# Fitting a nanobody to a Streptomyces PRC domain protein

A phenylalanine sits beside an isoleucine and a tryptophan in a loop of the target, a PRC domain containing protein from Streptomyces. This hydrophobic patch shares the site with a proline-containing loop and helices rich in charged side chains. All structures and binding effects described here are computed, and none is measured in an experiment.

Target sequence: MTENPWTFGADCGHLPGTDLTGWDVEAADGHIGTVAEHSDEAGDVHLVVDAGAWIFGKLLVPAGAVARFDARRRTLCLSLTKEQVKDAPQFLPDRDLADRQYREDVAAYYRMALDSCP

Starting nanobody: QVQLQESGGGLVQAGGSLRLSCAASAATSRVHNMGWYRQAPGKERAAAAAAHRHTGAEAADSVKGRFTISRDNAKNTVYLQMNSLKPEDTAVYYCAANIDTDTEDDYWGQGTQVTVSS

Predicted complex (target, then binder):
Amino acid sequence: MTENPWTFGADCGHLPGTDLTGWDVEAADGHIGTVAEHSDEAGDVHLVVDAGAWIFGKLLVPAGAVARFDARRRTLCLSLTKEQVKDAPQFLPDRDLADRQYREDVAAYYRMALDSCP
Amino acid sequence: QVQLQESGGGLVQAGGSLRLSCAASAATSRVHNMGWYRQAPGKERAAAAAAHRHTGAEAADSVKGRFTISRDNAKNTVYLQMNSLKPEDTAVYYCAANIDTDTEDDYWGQGTQVTVSS
Repeated sequence: MTENPWTFGADCGHLPGTDLTGWDVEAADGHIGTVAEHSDEAGDVHLVVDAGAWIFGKLLVPAGAVARFDARRRTLCLSLTKEQVKDAPQFLPDRDLADRQYREDVAAYYRMALDSCP
Repeated sequence: QVQLQESGGGLVQAGGSLRLSCAASAATSRVHNMGWYRQAPGKERAAAAAAHRHTGAEAADSVKGRFTISRDNAKNTVYLQMNSLKPEDTAVYYCAANIDTDTEDDYWGQGTQVTVSS
């Protein structure tokens, strides 16, 4: 169980120092979107994912949701399904990304969703 | 075929209240996040509030404390309670939802006019 979802898991194959912008993001069952920006700041590691046609269009994905890096395909693979990712709290365009309540909601959701993975 | 049907708009004096409703009809598909956008005269359409399927609700900073969003998942219906209304809240309010269909497009209502007189 991950106490801090804002860090990559030990076994995901994290590539420190790599610019992840533009990498594909895939759920277990299909494509989600592409990385618009990311933070490698300790205690706050995450992706902002451009999901295209989804309502609001962007997601904040904590690094702990990444199951695997696929450097050959330039793809980040999440352990969650598309349905689970679509249920996550979405990023409002005028929100401060550092808003504490929003980040707590995201963290709580992903802890719950990751505990539900088979 | 999925449609979003809005109701509850109208004319109200400053300080007053309105309650908007939006139901996603004919949907056998999962409805993920729902929310409201608004477009004031001469301005771009902006997110006002979002109700996440599981936990959390978000409101834009401009309406925080005055607007409350709530959701009935059994009816696929989202409600926006607007209190302490101000003339700057005058806008067309659009319901929006992310719904699982073959097209994967976001869905929008036709809009309902809210006019707040001074």

Residues are numbered sequentially along each chain, not by an antibody scheme. Each variant is compared with the parent sequence, meaning the best design so far.

## CDR1 and the charged helix

Problem: In the binder's CDR1, R30 forms salt bridges with target E83 and D87. In CDR2, G56 and A59 only graze target D105 and L92, respectively. What does R30G/G56A/A59L do?

Solution: Predicted binding is far weaker, and the variant has no reliable placement on the target. Losing a positive charge beside acidic residues is a plausible cause, although the CDR2 substitutions may contribute.

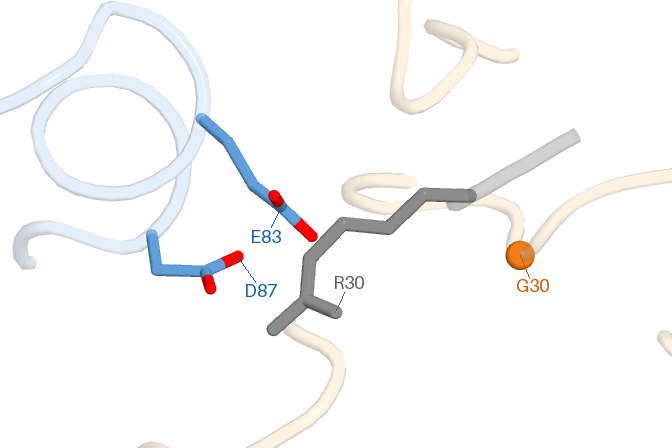
Binder R30G near target E83 and D87, with the old side chain gray, the new one orange and target residues blue. Each close-up shows one of several predicted models, with close polar atoms joined by dashes; the text goes by what most predictions agree on, which may be fewer bonds.

Problem: R30S/H52T replaces the same salt-bridging arginine along with binder H52, which rests against target P89. How do these small polar side chains fare?

Solution: The calculation strongly disfavors them and gives no trustworthy complex. Serine lacks arginine's reach and charge, and threonine offers the proline no ring, so either loss could matter.

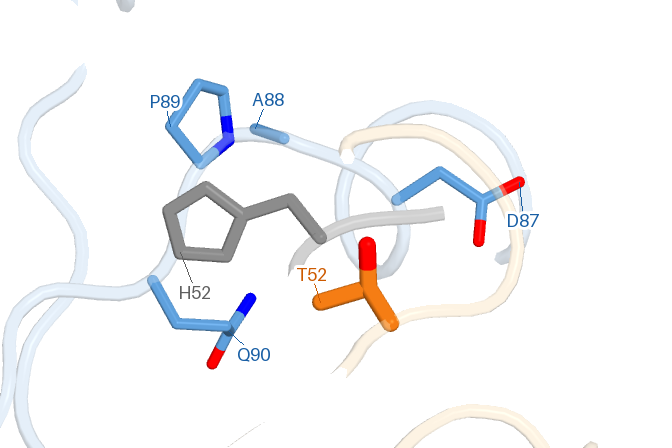
Binder H52T beside target D87, A88, P89 and Q90.

Problem: Binder H32 lies against target E83 and K86 and hydrogen-bonds to D87, while N98 in CDR3 touches target I55. What follows from H32R/N98Y?

Solution: Binding is predicted to be much weaker, with no dependable arrangement to inspect. Both replacements are larger and may crowd the interface.

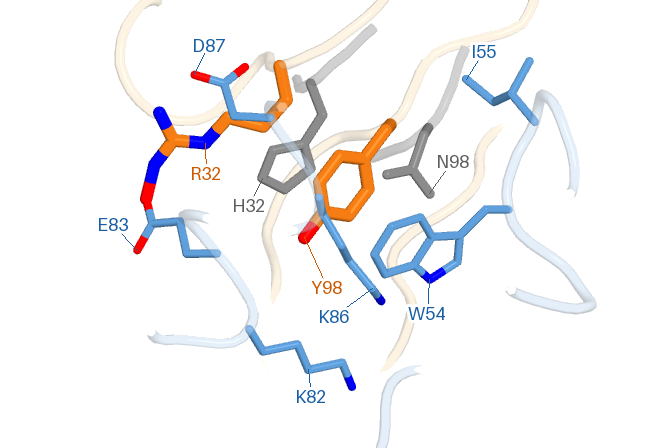
Binder H32R/N98Y with target W54, I55, E83, K86 and D87.

Problem: Binder N33 hydrogen-bonds to the backbone of target K86 and A88. What is the effect of R30I/N33K, which also replaces the arginine paired with target E83 and D87?

Solution: This variant is heavily disfavored by the calculation, and its position is uncertain. Lysine preserves the net charge, but probably replaces neither arginine's salt bridges nor asparagine's short, directional hydrogen bonds.

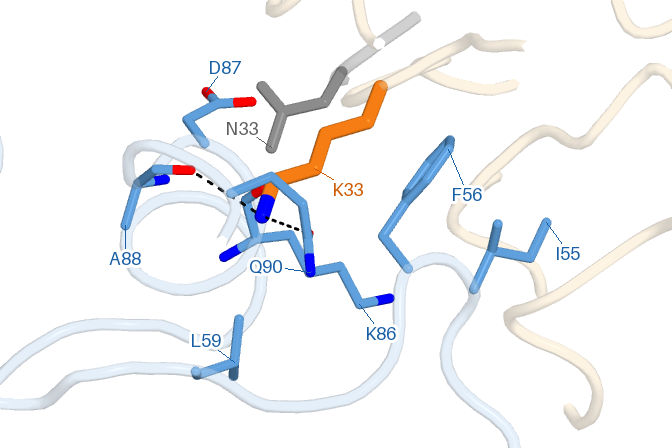
Binder N33K among target I55, F56, K86, A88 and Q90.

Problem: N33W/R53K/N98G alters binder N33 at the backbone of target K86 and A88, binder R53 against target D87, and binder N98 against target I55. How does it compare?

Solution: Predicted binding is far weaker, and no credible complex emerges. Tryptophan may be too bulky for the asparagine's place, and glycine may loosen CDR3, but the effects cannot be separated.

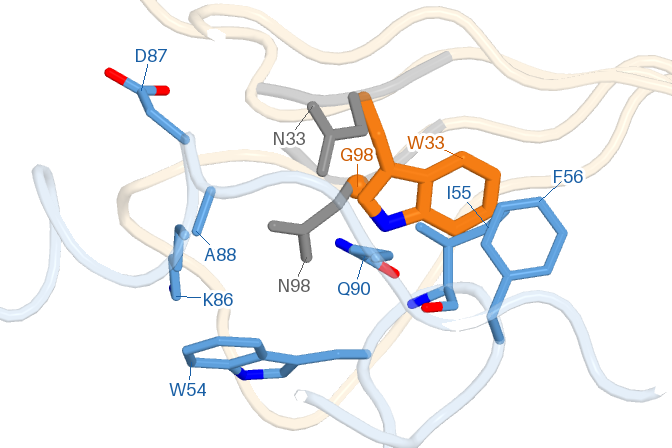
Binder N33W/N98G, overlaid on the parent's pose, near target I55, F56, K86, A88 and Q90.

Problem: H32W alone enlarges the binder ring that meets target E83, K86 and D87. What happens?

Solution: The calculation disfavors it and cannot place the binder with confidence. Histidine's compact shape and its hydrogen bond to target D87 probably suit this spot better than a large indole does.

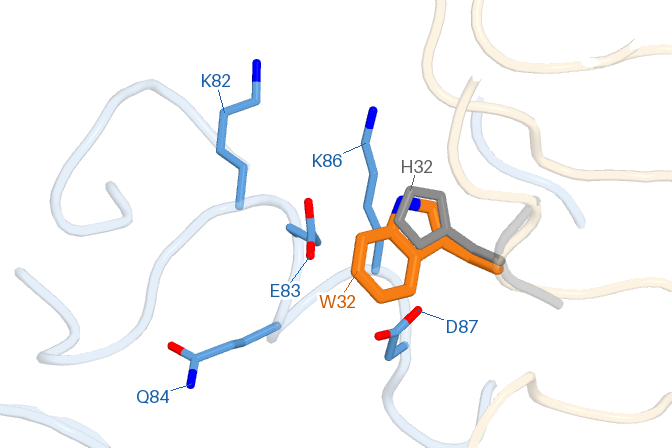
Binder H32W, overlaid on the parent's pose, beside target E83, K86 and D87.

Problem: Binder D106 contacts target W54 and I55 and hydrogen-bonds to the I55 backbone. What results when it changes together with the histidine facing target D87, in H32F/D106I?

Solution: Much weaker binding is predicted, with no reliable geometry. Neither new side chain can form hydrogen bonds, which may explain the loss. The starting design remains the parent sequence.

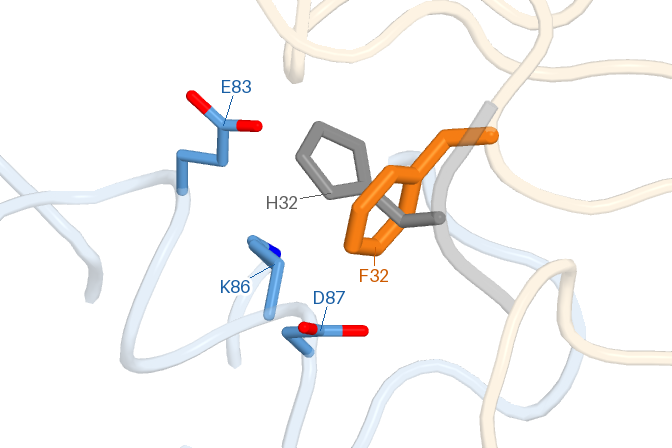
Binder H32F next to target E83, K86 and D87.

## CDR2 and the proline-containing loop

Problem: Binder H52 touches target P89. Binder E58 touches target L92 and forms a salt bridge with R95, but also lies near the target's negative D105. How does H52W/E58Q fare?

Solution: Predicted binding is stronger, and this variant becomes the parent sequence. W52 spreads across target F56, P89 and Q90, while Q58 hydrogen-bonds to the target's L92 backbone and still touches R95. Elsewhere, binder R53 gains a salt bridge with target D87. Broader packing and relief of charge repulsion could both help.

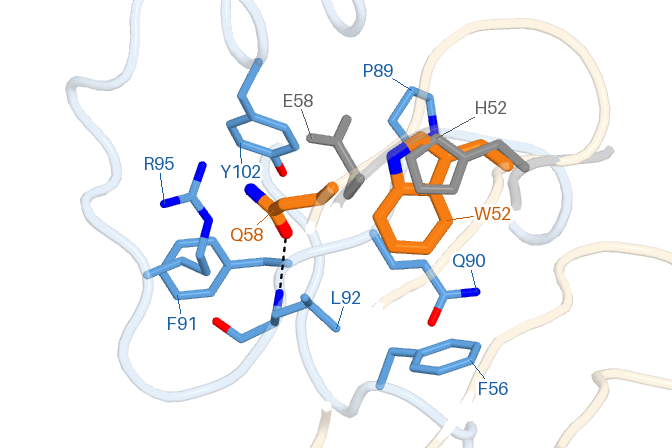
Binder H52W/E58Q with target F56, P89, Q90, L92 and R95.

Problem: Binder W52 now covers target F56, P89 and Q90, and binder H32 still hydrogen-bonds to target D87. What does H32F/W52T do?

Solution: It is strongly disfavored by the calculation, leaving the bound arrangement unresolved. Giving up both a polar ring and a broad aromatic surface is the likely cost.

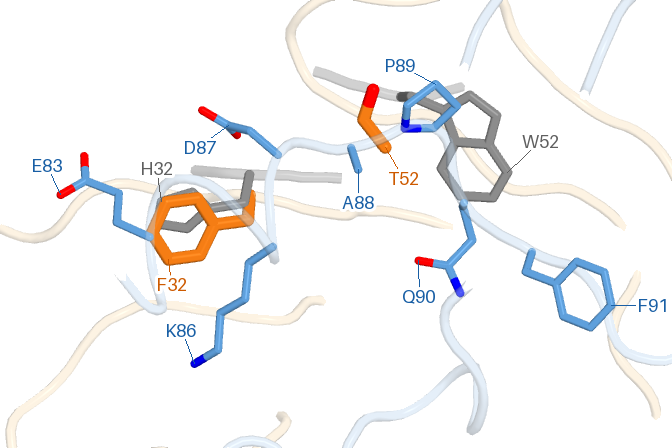
Binder H32F/W52T near target E83, K86, D87, P89 and Q90.

## The hydrophobic loop and its surroundings

Problem: In the current parent sequence, binder N98 touches target K86 and hydrogen-bonds to Q90. What comes of N98D, which adds a charge with little change in shape?

Solution: The calculation favors it, and N98D is carried forward. D98 keeps the bond to target Q90, lies against W54 and I55, and hydrogen-bonds to the I55 backbone, a bond that binder D106 gives up. A carboxylate is a good acceptor for a backbone NH, which may explain why it suits a hydrophobic loop.

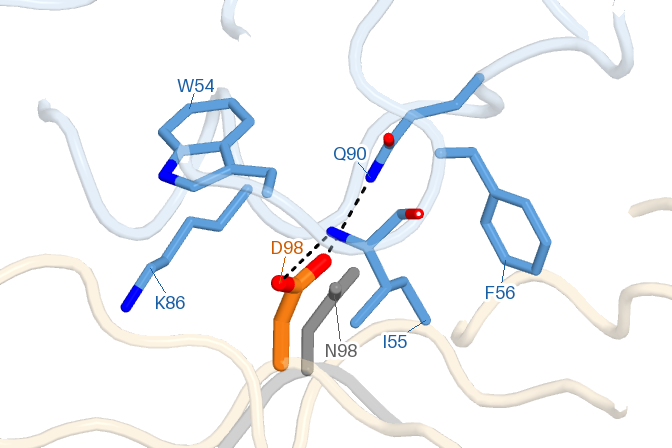
Binder N98D among target W54, I55, F56, K86 and Q90.

Problem: Binder H54 sits against target D87 and Y109, with a hydrogen bond to D87. How does H54Y compare?

Solution: Predicted binding is essentially unchanged, so the parent sequence stays. Tyrosine keeps both neighbors and reaches target M112 but loses the hydrogen bond, perhaps an even trade.

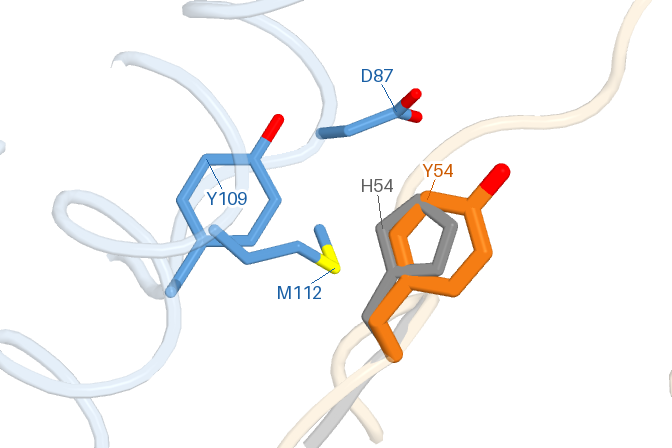
Binder H54Y beside target D87, Y109 and M112.

Problem: Binder A50, T55 and E104 touch target F56, D105 and K82, respectively. What is the effect of A50L/T55I/E104R?

Solution: Binding is predicted to be far weaker. L50 adds contact with target L92, and binder I55 with target A108 and Y109, but R104 finds no steady partner. Binder A47 and W52 both lose target F56, suggesting that leucine may disturb the fit around that ring. The charge reversal near target K82 could also hurt.

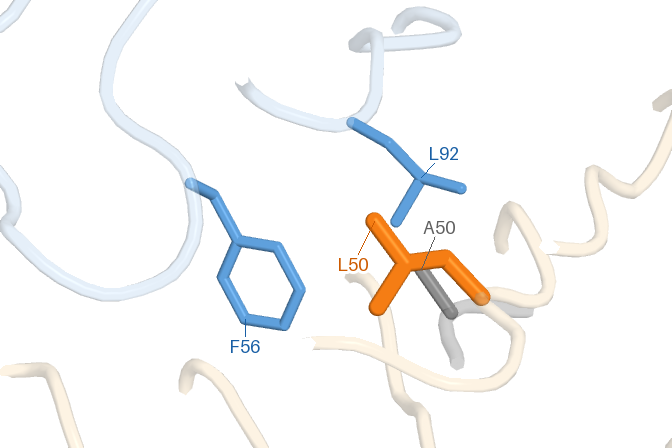
Binder A50L with target F56 and L92.

Problem: Binder D98 hydrogen-bonds to target Q90 and the I55 backbone, binder D105 grazes target A53, and binder D106 touches target I55. What does D98G/D105Y/D106Y do?

Solution: The variant is disfavored by the calculation. Y106 covers target A53, W54 and I55 and bonds to that loop's backbone, but Y105 only brushes target K86, and G98 has no consistent contact. The new packing apparently does not repay what is lost.

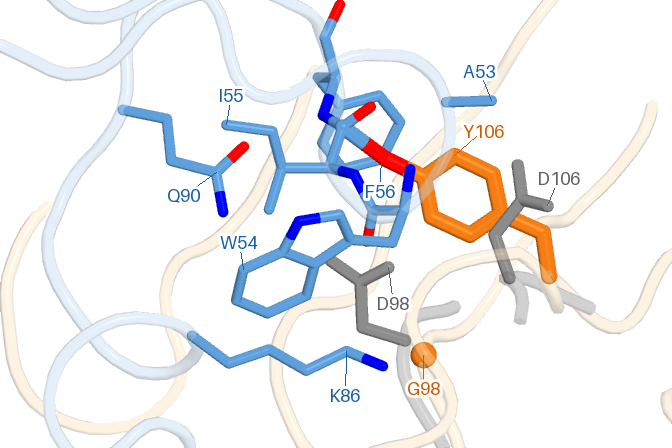
Binder D98G/D106Y near target A53, W54, I55 and Q90.

Problem: What happens with D98G alone, removing the binder side chain that meets target W54, I55 and Q90?

Solution: Predicted binding is weaker. Glycine only skims target I55 and K86, and although binder N33 picks up a bond to target Q90, binder H54 loses its bond to target D87. The aspartate's interactions seem to matter, and their loss could also account for the preceding result.

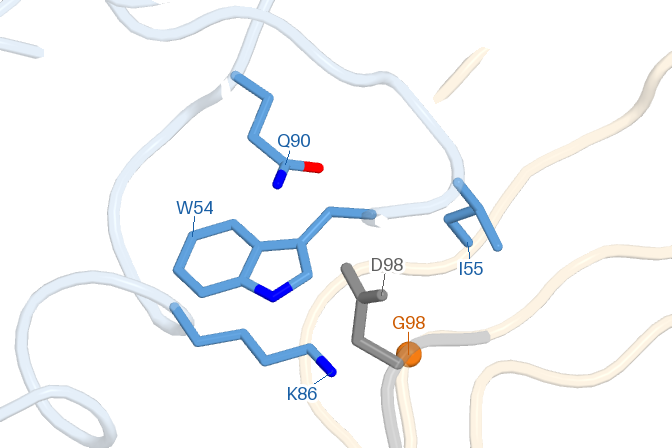
Binder D98G beside target W54, I55, K86 and Q90.

## The CDR loops and the acidic surfaces

Problem: Binder H54 contacts target D87 and Y109, while binder G56 and A59 make only glancing contact with target D105 and L92. How does H54Y/G56R/A59L fare?

Solution: Stronger binding is predicted, and all three substitutions enter the parent sequence. R56 forms a salt bridge with target D105 and a hydrogen bond to Q101. Y54 rests on target D87 and Y109, L59 stays marginal, and Q58 loses its bond to the target backbone. Since H54Y alone is neutral, arginine is the likeliest contributor, though no variant isolates it.

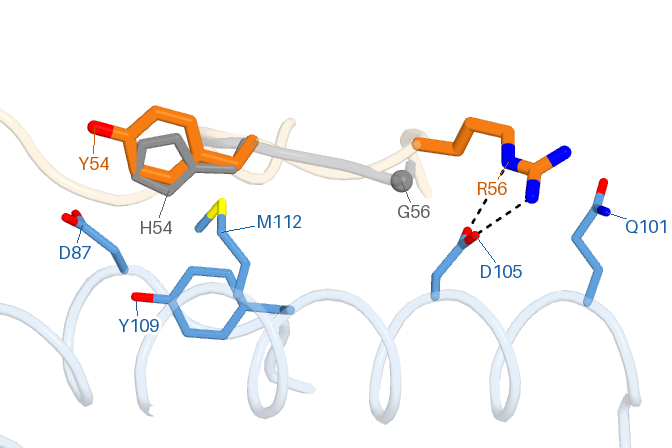
Binder H54Y/G56R with target D87, Q101, D105, Y109 and M112.

Problem: Binder Q58 touches target R95, and binder A96 touches target I55. Binder D100 pairs with target K86 while lying near the like-charged E83. What follows from Q58R/A96L/D100E?

Solution: The calculation disfavors this combination. R58 forms salt bridges with target D96 and D99, L96 still meets target I55, and E100 keeps the pairing with target K86. These contacts do not explain the decline.

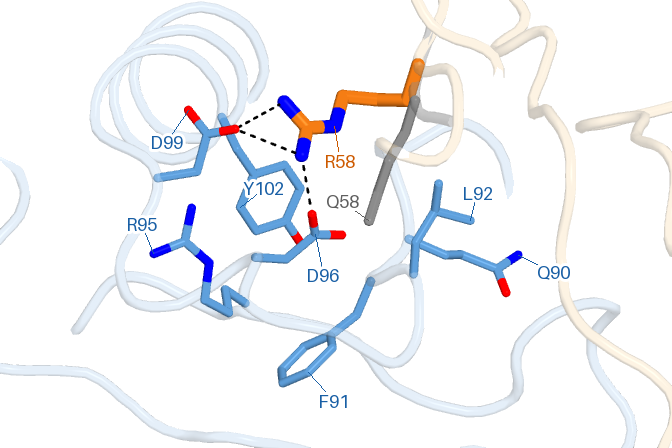
Binder Q58R among target L92, R95, D96 and D99.

Problem: Binder N33 bonds to the backbone of target K86 and A88, W52 covers target F56, P89 and Q90, and R56 engages target Q101 and D105. What does N33R/W52T/R56F do?

Solution: Predicted binding is much weaker. R33 bonds instead to the backbone of target I55 and F56, and sits close to the target's positive K86. T52 touches target D87, and the binder's new F56 lies on target P89, D105 and Y109 without a salt bridge. Repulsion, lost tryptophan packing and lost charge pairing may all contribute.

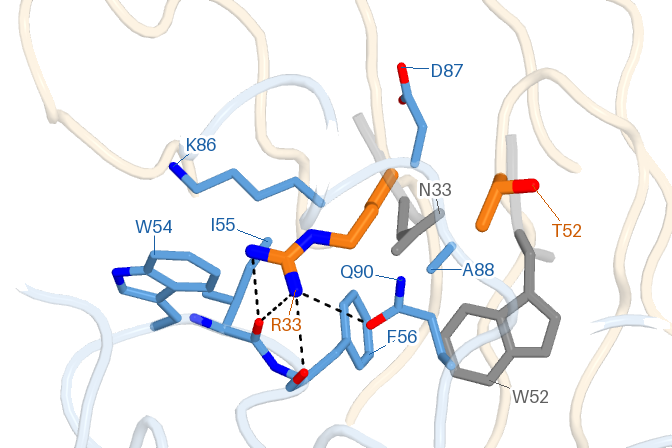
Binder N33R/W52T near target I55, F56, K86, D87 and Q90.

Problem: Binder H32 still lies against target E83 and K86 and bonds to D87. How does H32W fare in the current parent sequence?

Solution: It is strongly disfavored by the calculation, with no dependable placement. The substitutions gained elsewhere apparently do not make this position tolerant of tryptophan.

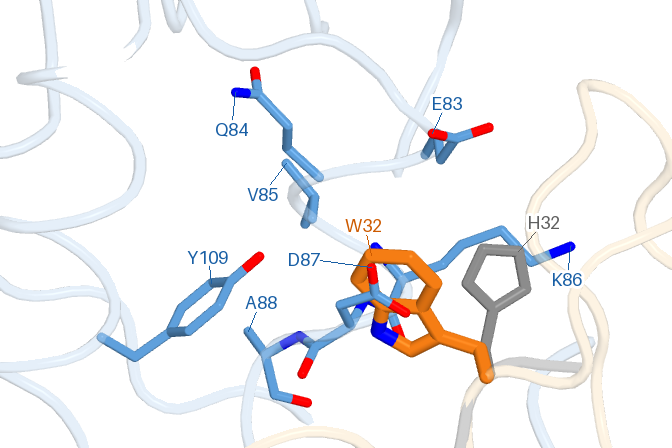
Binder H32W, overlaid on the parent's pose, with target E83, K86, D87 and Y109.

## The whole interface

The best design carries H52W/H54Y/G56R/E58Q/A59L/N98D, and its predicted binding is far stronger than that of the start, with a confidently modelled interface.

Final sequence: QVQLQESGGGLVQAGGSLRLSCAASAATSRVHNMGWYRQAPGKERAAAAAAWRYTRAQLADSVKGRFTISRDNAKNTVYLQMNSLKPEDTAVYYCAADIDTDTEDDYWGQGTQVTVSS

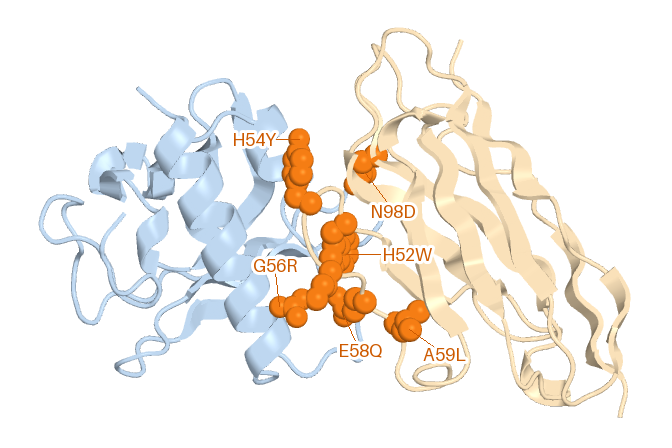
The final complex, with the target pale blue, the binder pale orange and side chains that differ from the start as orange spheres.

At the target's charged helix, the predictions favor keeping binder R30 for its positive charge, H32 as a compact hydrogen-bonding ring, and N33 as a short amide facing the backbone. Only H32 is tested alone, but every variant altering any of them is disfavored.

In CDR2, the predictions favor a broad aromatic at binder position 52 over target F56 and P89, a neutral amide at binder 58, and an arginine at binder 56 facing target Q101 and D105, each supported only in combination. Binder position 54 accepts histidine or tyrosine.

At the hydrophobic loop, they favor an aspartate at binder 98, bonded to target Q90 and the I55 backbone, with small residues retained at binder 50 and 96. The choices to avoid in the binder, on these predictions, are tryptophan at 32, glycine at 98 and, less certainly, long or bulky side chains at 33 and threonine at 52.